Tuning a minibinder against an HK97 gp10 family phage protein

The target is an HK97 gp10 family phage protein from Pseudomonadota.

Target sequence: MAGQEFSLNIAAWCEKAKDRADLVVRKVALDIGSRVVLRSPVDTGRFRANWQYGVGQPNTATLETIDKSGQSSIQRIASGAATARLGDVIYVSNSLPYALRLEAGSSKQAPAGMVGLAVADFQAAVDRSAAAARAEVP

Starting binder: QNAKGRRTISLADPETIKIIKESIKRYLKEGNFEKAEDFLMILFAPYKALSEEDKEELEEYIEEFLELQ

Folding the sequences together gives this model.
Amino acid sequence: MAGQEFSLNIAAWCEKAKDRADLVVRKVALDIGSRVVLRSPVDTGRFRANWQYGVGQPNTATLETIDKSGQSSIQRIASGAATARLGDVIYVSNSLPYALRLEAGSSKQAPAGMVGLAVADFQAAVDRSAAAARAEVP
Amino acid sequence: QNAKGRRTISLADPETIKIIKESIKRYLKEGNFEKAEDFLMILFAPYKALSEEDKEELEEYIEEFLELQ
């Protein structure tokens, strides 16, 4: 009986929460994606250009694209994130063969890597994204 | 070895899920129901990929949130 009532209450919460949750997920994906791009070392700009947005599984494609500023790379992630929906499993990944060496600090531009720092900042990323979502949809 | 966790970020990663669950528990204990709900939404996002144990925990957190607010 109590479990039945809780199940109905959970379903009601999910129905009310889904539109806000979609927006928060989109903003978190973009926040995390832009942070890994901007923290990435720049030589040619190829590494920054290879941060890829994926749904359901990592996007393991590699590109010859160059993006020293990271702006077009962030824009590609933003375009992908704009389609995020509740229930999607979202990935941001970089499949260049030297990605793990860079994450380990082989470049002095990113001695602490990119992914580990983004994960350490994850709670703050959610707090920022949720606050922004409330400002857009009070 | 650890290629997935160091070149890839997902909301469904075990480390990310742990951070989310710890935040939910802390915000519920503190009575910060607005932030608790924010983190419930983020834990719910990768629902299809959550383990059965994590799905059960999410349901318990939602029930606790609804009871306390």
């Amino acid at each position: 009986m109590a479990g039945q009532e809780f199940s109905l209450n959970i379903a009601a919460w999910c129905e009310k929460a889904k539109d806000r949750a979609d927006l928060v997920v989109r903003k978190v994906a973009l926040d995390i994606g832009s942070r890994v791009v901007l923290r990435s070392p720049v030589d040619t700009g190829r590494f920054r250009a290879n941060w890829q947005y994926g749904v359901g599984q990592p996007n393991t494609a590699t590109l010859e694209t160059i993006d020293k500023s990271g702006q077009s790379s962030i824009q590609r992630i933003a375009s992908g994130a704009a389609t995020a929906r509740l229930g999607d499993v979202i990935y941001v990944s970089n499949s260049l063969p030297y990605a793990l060496r860079l994450e380990a600090g082989s470049s002095k531009q990113a001695p602490a890597g990119m992914v580990g720092l983004a994960v350490a900042d994850f709670q703050a990323a959610v707090d920022r994204s949720a606050a922004a979502a409330r400002a857009e949809v009070p | 070895q650890n290629a997935k966790g160091r070149r890839t970020i997902s909301l469904a990663d075990p480390e990310t899920i742990k951070i989310i669950k710890e935040s939910i528990k802390r915000y519920l204990k503190e009575g910060n129901f607005e932030k608790a709900e924010d983190f419930l939404m983020i834990l719910f996002a990768p629902y299809k990929a959550l383990s059965e144990e994590d799905k059960e925990e999410l349901e318990e957190y939602i029930e606790e949130f609804l009871e306390l607010q």

All structures and effects on binding described here are computational predictions, not measurements.

Q: What do Ser23→Tyr and Leu40→Pro do to the starting binder, our first reference?

A: They are expected to hurt badly, leaving no reliable pose. Ser23 only grazes target Gln123, while Leu40 rests against target Trp13. Proline may disrupt the binder's second helix, though this trial cannot separate the two substitutions.

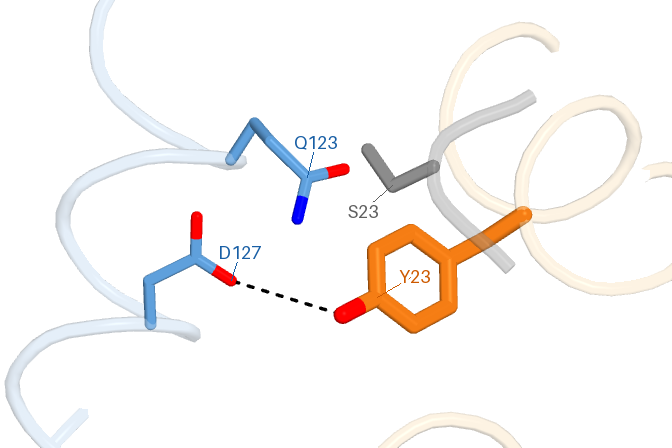
Ser23→Tyr near target Gln123 and Asp127, with the old side chain gray, the new one orange and target residues blue. These views use one predicted model apiece and draw its polar contacts as dashes; some don't hold up in repeat predictions, and the text doesn't count them.

Q: How do Leu11→Ile and Asp38→Glu fare?

A: They are predicted to be harmless, and the reference stays. Ile11, in a loop, keeps target Phe122 and adds Val28. Glu38 retains the salt bridge to target Arg134 but nears the like-charged Asp127, possibly offsetting any gain.

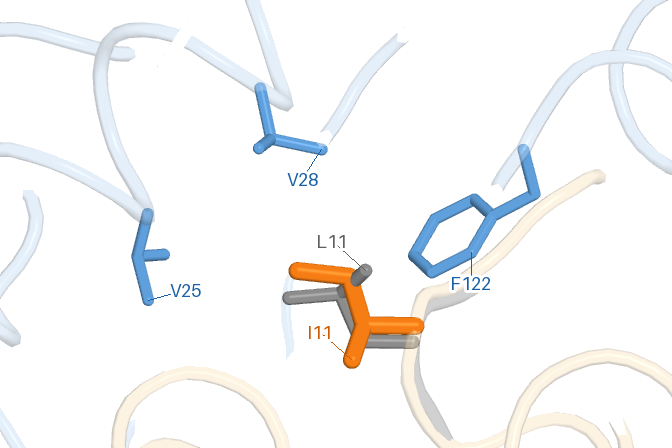
Leu11→Ile beside target Val25, Val28 and Phe122.

Q: What about Ser10→Glu, Tyr27→Trp, Phe39→Ile and Glu67→Asn?

A: Predicted affinity decreases sharply. The binder's strand loses Ser10's hydrogen bond to the backbone of target Ile90. Trp27 drops tyrosine's bond to target Gln123, and Ile39 only brushes target Val126, where phenylalanine covered Gln123, Val126 and Asp127. Position 67 makes no lasting contact either way. The losses plausibly add up.

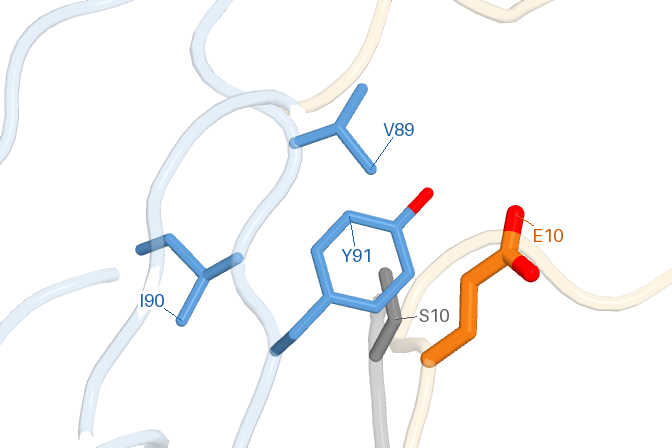
Ser10→Glu beside target Val89, Ile90 and Tyr91.

Q: What happens with Thr16→Phe and Ala45→Leu?

A: The pair underperforms in silico. Phe16, in the first helix, adds target Val119 to its Phe122 contact. Leu45 adds target Leu86 while keeping Val25 and the backbone bond to Gly87. These contacts do not explain the decline.

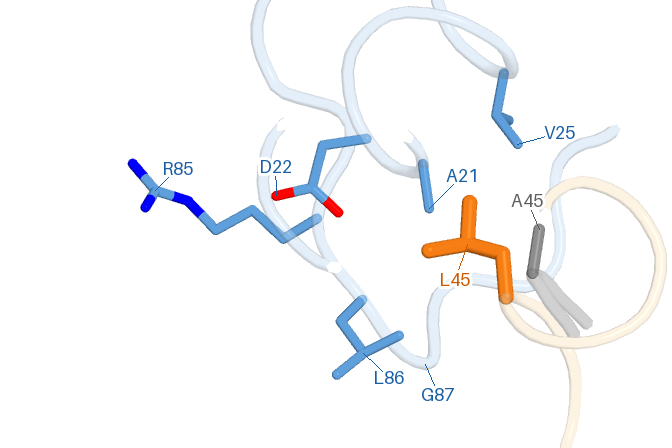
Ala45→Leu near target Val25, Leu86 and Gly87.

Q: How does the binder respond to Arg7→Leu and Leu11→Arg?

A: It is far inferior by the score. Leu7 keeps the loop's backbone bond to target Asn94 and reaches Trp51 and Val115, but loses arginine's bond to the Leu96 backbone. Arg11 leaves target Phe122 for Val25 and the Asp88 backbone. Putting a charge in that hydrophobic spot may be costly.

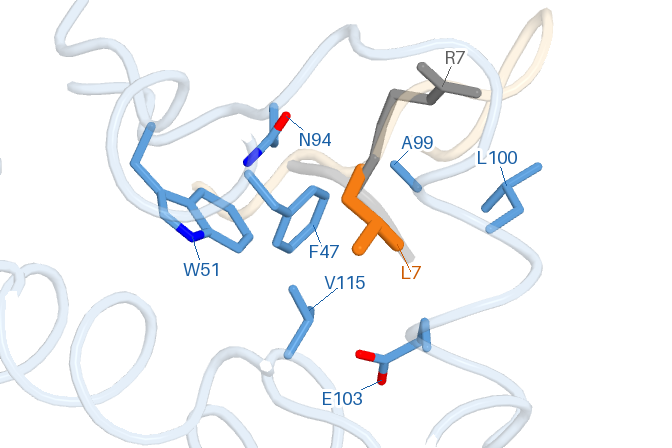
Arg7→Leu among target Trp51, Asn94, Leu100 and Val115.

Q: What follows from Lys4→Phe, Arg6→Tyr, Arg7→Pro and Ile20→Leu?

A: Predicted affinity increases, and this becomes the reference. Phe4 meets target Pro58 and Tyr91, where lysine had no stable partner. Tyr6 trades target Glu103 for Pro58, Thr60 and the stretch from Ser93 to Ser95. Pro7 keeps the Asn94 backbone bond and lies against target Ala99, Leu100 and Glu103, while Leu20 still touches target Phe122. Broad aromatic surfaces and a stiffer loop may both contribute, but no substitution is isolated.

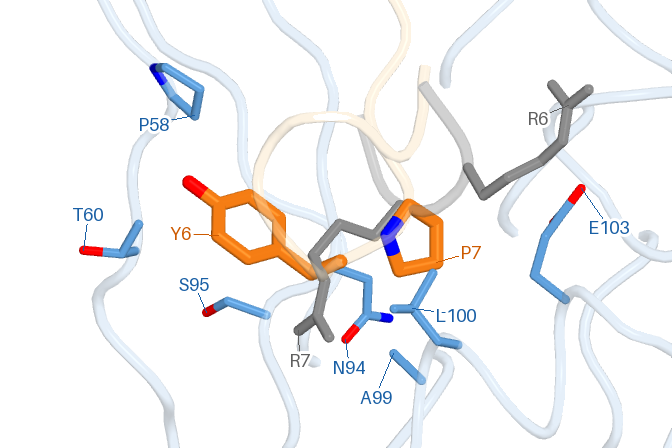
Arg7→Pro and Arg6→Tyr near target Pro58, Thr60, Asn94 and Leu100.

Q: How do Glu15→Asp, Ile42→Leu, Ala45→Glu and Leu66→Tyr compare?

A: They are predicted to be very harmful. The shorter Asp15 hardly reaches target Val119, Glu45 loses the backbone bond to target Gly87, and Tyr66 leaves target Asn9 and Trp13 for Phe6. Leu42 keeps its partners, but binder Phe44 loses target Phe6 and Trp13, suggesting that the helices sit less well.

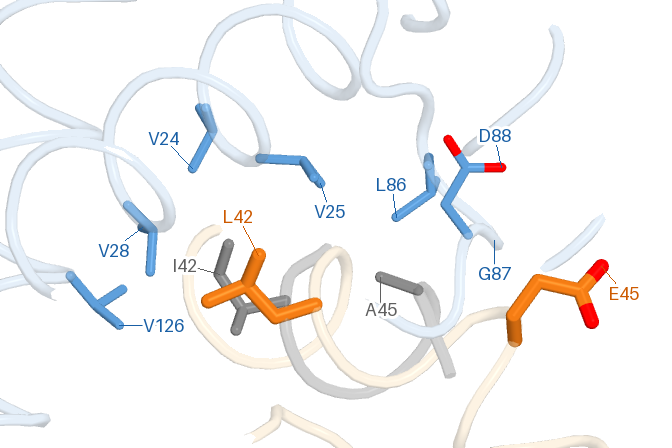
Ile42→Leu and Ala45→Glu near target Val24, Val25, Gly87 and Val126.

Q: What is the effect of Asn2→Met and Ile19→Tyr?

A: The variant underperforms heavily in silico. Met2 lets go of target Leu100, and Tyr19 keeps target Gln123 but loses Val119 and Phe122. Binder Ile9 also slips off target Val92 and Ala118. Tyrosine may be too bulky for this hydrophobic patch.

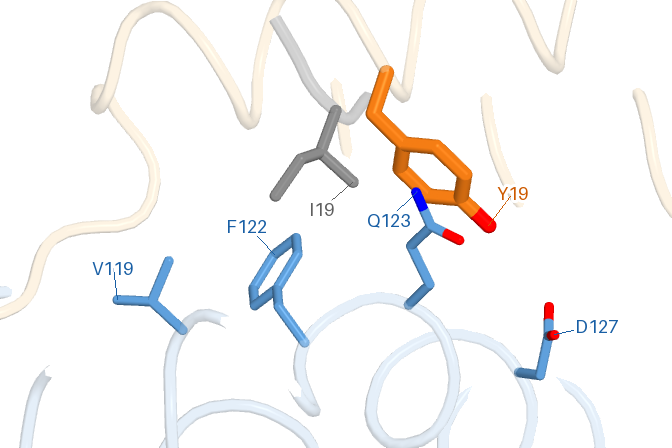
Ile19→Tyr near target Val119, Phe122 and Gln123.

Q: And Pro46→Lys with Glu63→Phe?

A: These are expected to hurt. Pro46 skims target Asp88 and Val89, whereas lysine finds no steady partner. In the third helix, Phe63 touches target Phe6 but gives up Ile10 and the hydrogen bonds to Ser7 and Asn9, which its ring cannot make.

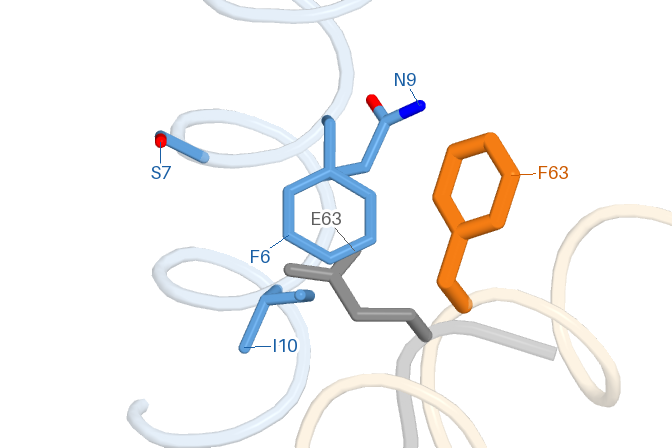
Glu63→Phe near target Phe6, Ser7, Asn9 and Ile10.

Q: Where do Ile42→Asp and Phe44→Ile lead?

A: Predicted affinity decreases steeply, and no trustworthy pose emerges. In the reference, Ile42 nestles among target Val24, Val25 and Val126, while Phe44 spans target Phe6, Trp13, Cys14 and Leu86. Burying a charge among valines and shrinking the aromatic anchor are both plausible causes.

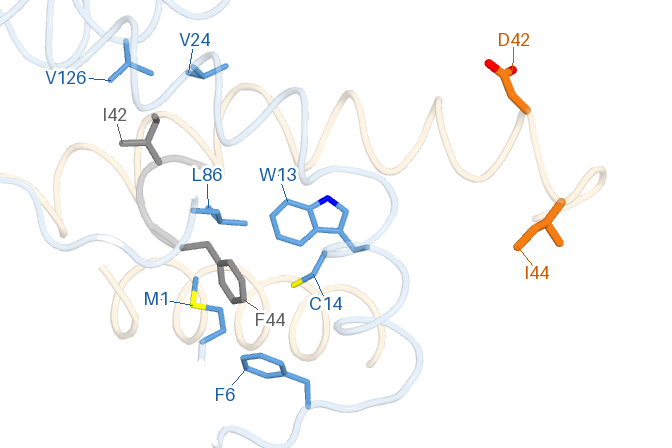
Phe44→Ile and Ile42→Asp, overlaid on the reference pose, near target Trp13, Val24, Leu86 and Val126.

Q: What comes of Leu11→Tyr, Leu20→Arg, Leu40→Glu and Glu59→Met?

A: The set is predicted to be severely harmful, with no dependable complex. Leu11 and Leu20 had touched target Phe122, Leu40 target Trp13, and Glu59 target Phe6 and Ile10. Replacing the leucines with polar or charged groups probably spoils the hydrophobic fit.

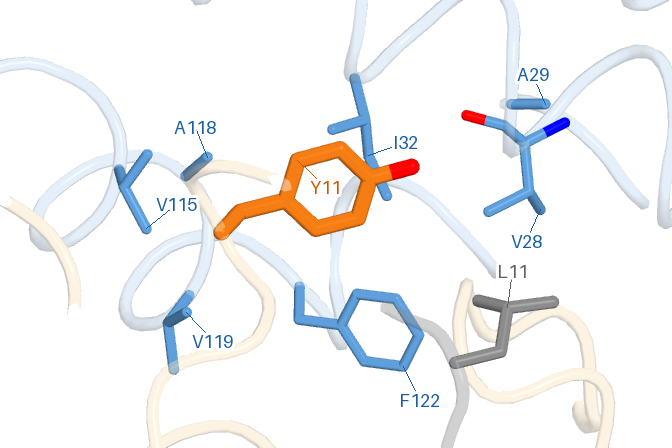
Leu11→Tyr, overlaid on the reference pose, near target Val28, Ile32 and Phe122.

Q: How do Met41→Phe and Glu59→Lys perform?

A: They outperform the reference in silico and are carried forward. Phe41 sets a rigid ring against methionine's former partners, target Trp13, Ala17, Arg20 and Ala21. Lys59 keeps target Phe6 and Ile10 and adds a salt bridge and a hydrogen bond with Glu5, which binder Tyr47 now also engages. Closer packing, complementary charge or both could be responsible.

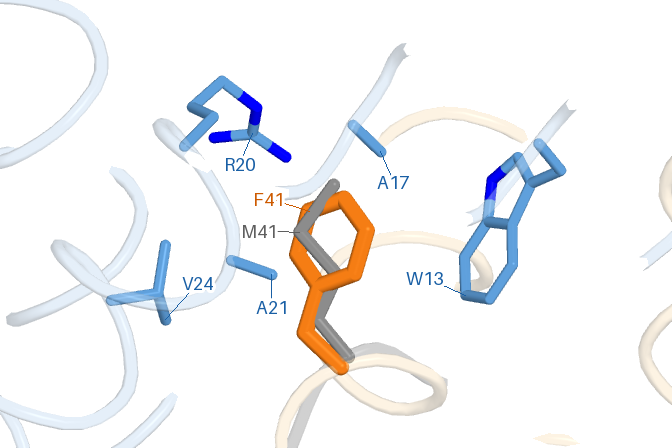
Met41→Phe beside target Trp13, Ala17, Arg20 and Ala21.

Q: What do Gln1→Phe, Pro7→Lys, Arg26→Lys and Glu63→Tyr bring?

A: They are expected to hurt greatly. Positions 1 and 26 hardly touch the target before or after. Lys7 trades target Ala99 for Val115, and Tyr63 loses the hydrogen bond to target Ser7. Binder Phe4 also leaves target Pro58 and Tyr91, suggesting that the loop shifts without proline.

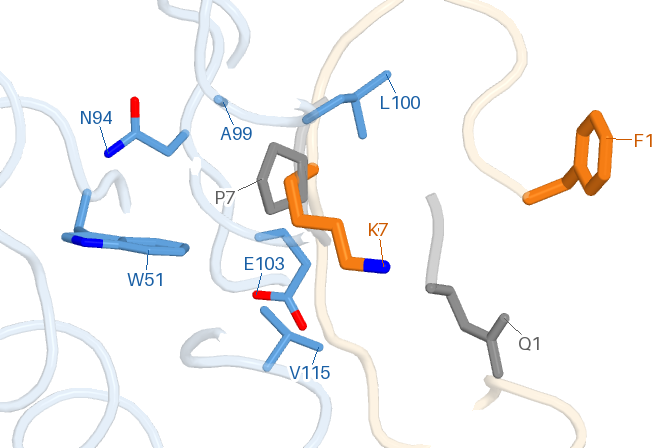
Pro7→Lys and Gln1→Phe, with target Asn94, Leu100, Glu103 and Val115.

Q: What about Pro7→Arg with Glu34→Met?

A: This pair is inferior by the score. Arg7 gains a salt bridge to target Glu103 but leaves Ala99 and Leu100, while binder Phe4 and Tyr6 lose part of their hold on the target strands. Met34 still touches target Arg134 but forfeits the salt bridge. Either substitution could explain the decline.

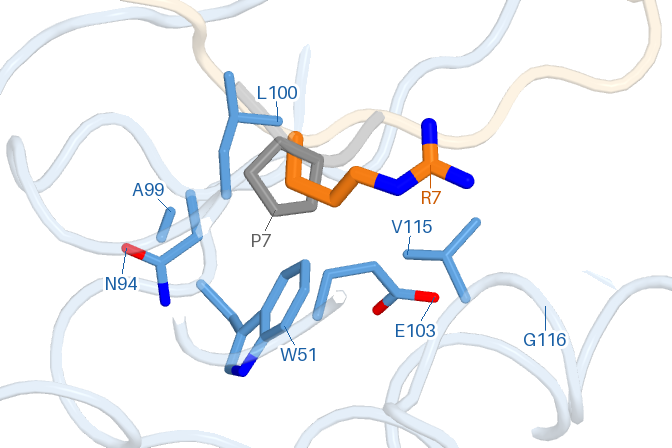
Pro7→Arg near target Asn94, Leu100, Glu103 and Val115.

Q: How do Phe39→Tyr and Ile62→Val turn out?

A: Predicted affinity is essentially unchanged, so the reference stands. Tyr39 keeps a ring against target Gln123 and Val126, adding hydrogen bonds to Asp127 and the Gln123 backbone. Val62 retains target Ile10 and Trp13. The new bonds may merely replace bonds to water.

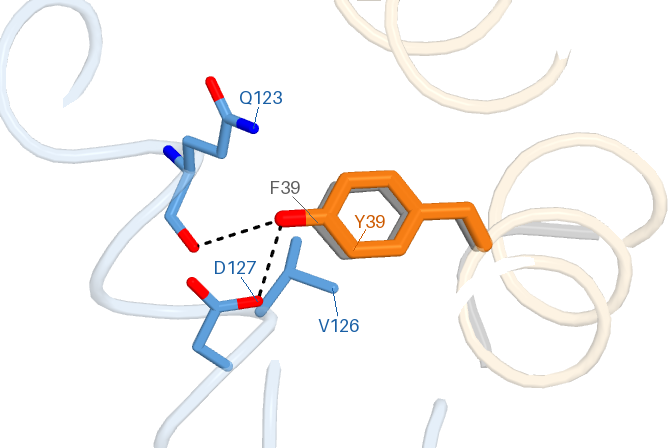
Phe39→Tyr beside target Gln123, Val126 and Asp127.

Q: What happens with Pro7→Tyr, Lys35→Glu, Ile62→Glu and Phe65→Ala?

A: The variant is far inferior by the score and has no convincing pose. It removes the loop's proline, puts a negative charge near target Asp127, and replaces the hydrophobic contact with target Ile10 and Trp13 at position 62 with another charge. Phe65 had only grazed target Trp13 but may support the binder's fold. The blame cannot be divided.

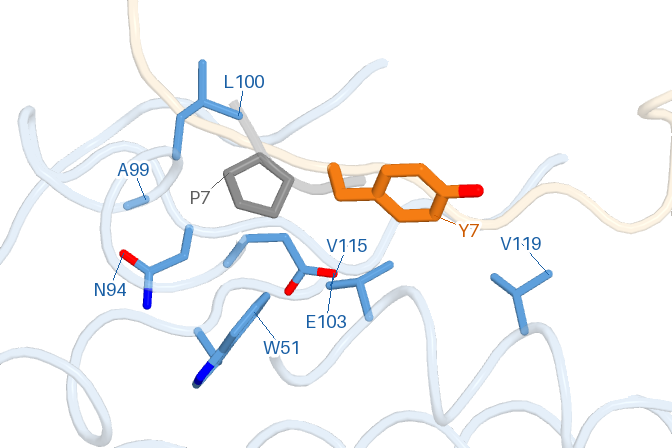
Pro7→Tyr, overlaid on the reference pose, near target Trp51, Asn94, Leu100 and Glu103.

The best design carries Lys4→Phe, Arg6→Tyr, Arg7→Pro, Ile20→Leu, Met41→Phe and Glu59→Lys. It outperforms the starting binder in silico, with a confidently predicted interface.

Final binder: QNAFGYPTISLADPETIKILKESIKRYLKEGNFEKAEDFLFILFAPYKALSEEDKEELKEYIEEFLELQ

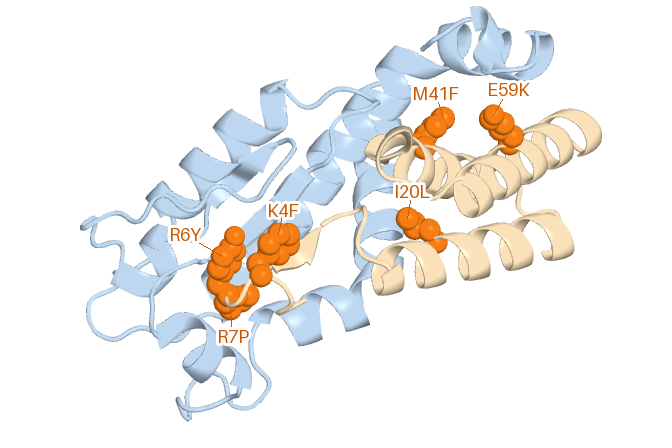
The final complex, with the target pale blue, the binder pale orange and the substituted side chains as orange spheres.

What does this target want? Most substitutions came in groups, so preferences at single positions are inferences. The predictions favor aromatics at binder positions 4 and 6 near target Pro58, then Pro7, then a short strand in which Ile9 and Ser10 bond to the backbone of target Val92 and Ile90. Around target Phe122, they favor aliphatic side chains at positions 11, 19 and 20.

In the second helix, they favor a ring at 39, Leu40, Phe41 and Phe44 around target Trp13, Ile42 among the target's valines, and a small Ala45 by target Gly87. Aliphatic residues at 62 and 66 complete the cover of target Trp13. At the edges, they favor matched polar partners: acids at 34 and 38 for target Arg134, Tyr27 for target Gln123, Lys59 for target Glu5 and Glu63 for target Ser7.

The predictions argue against charges on the hydrophobic patches, proline at position 40, replacing Pro7 once the aromatics are in place, and trading hydrogen bonds or salt bridges for bulk.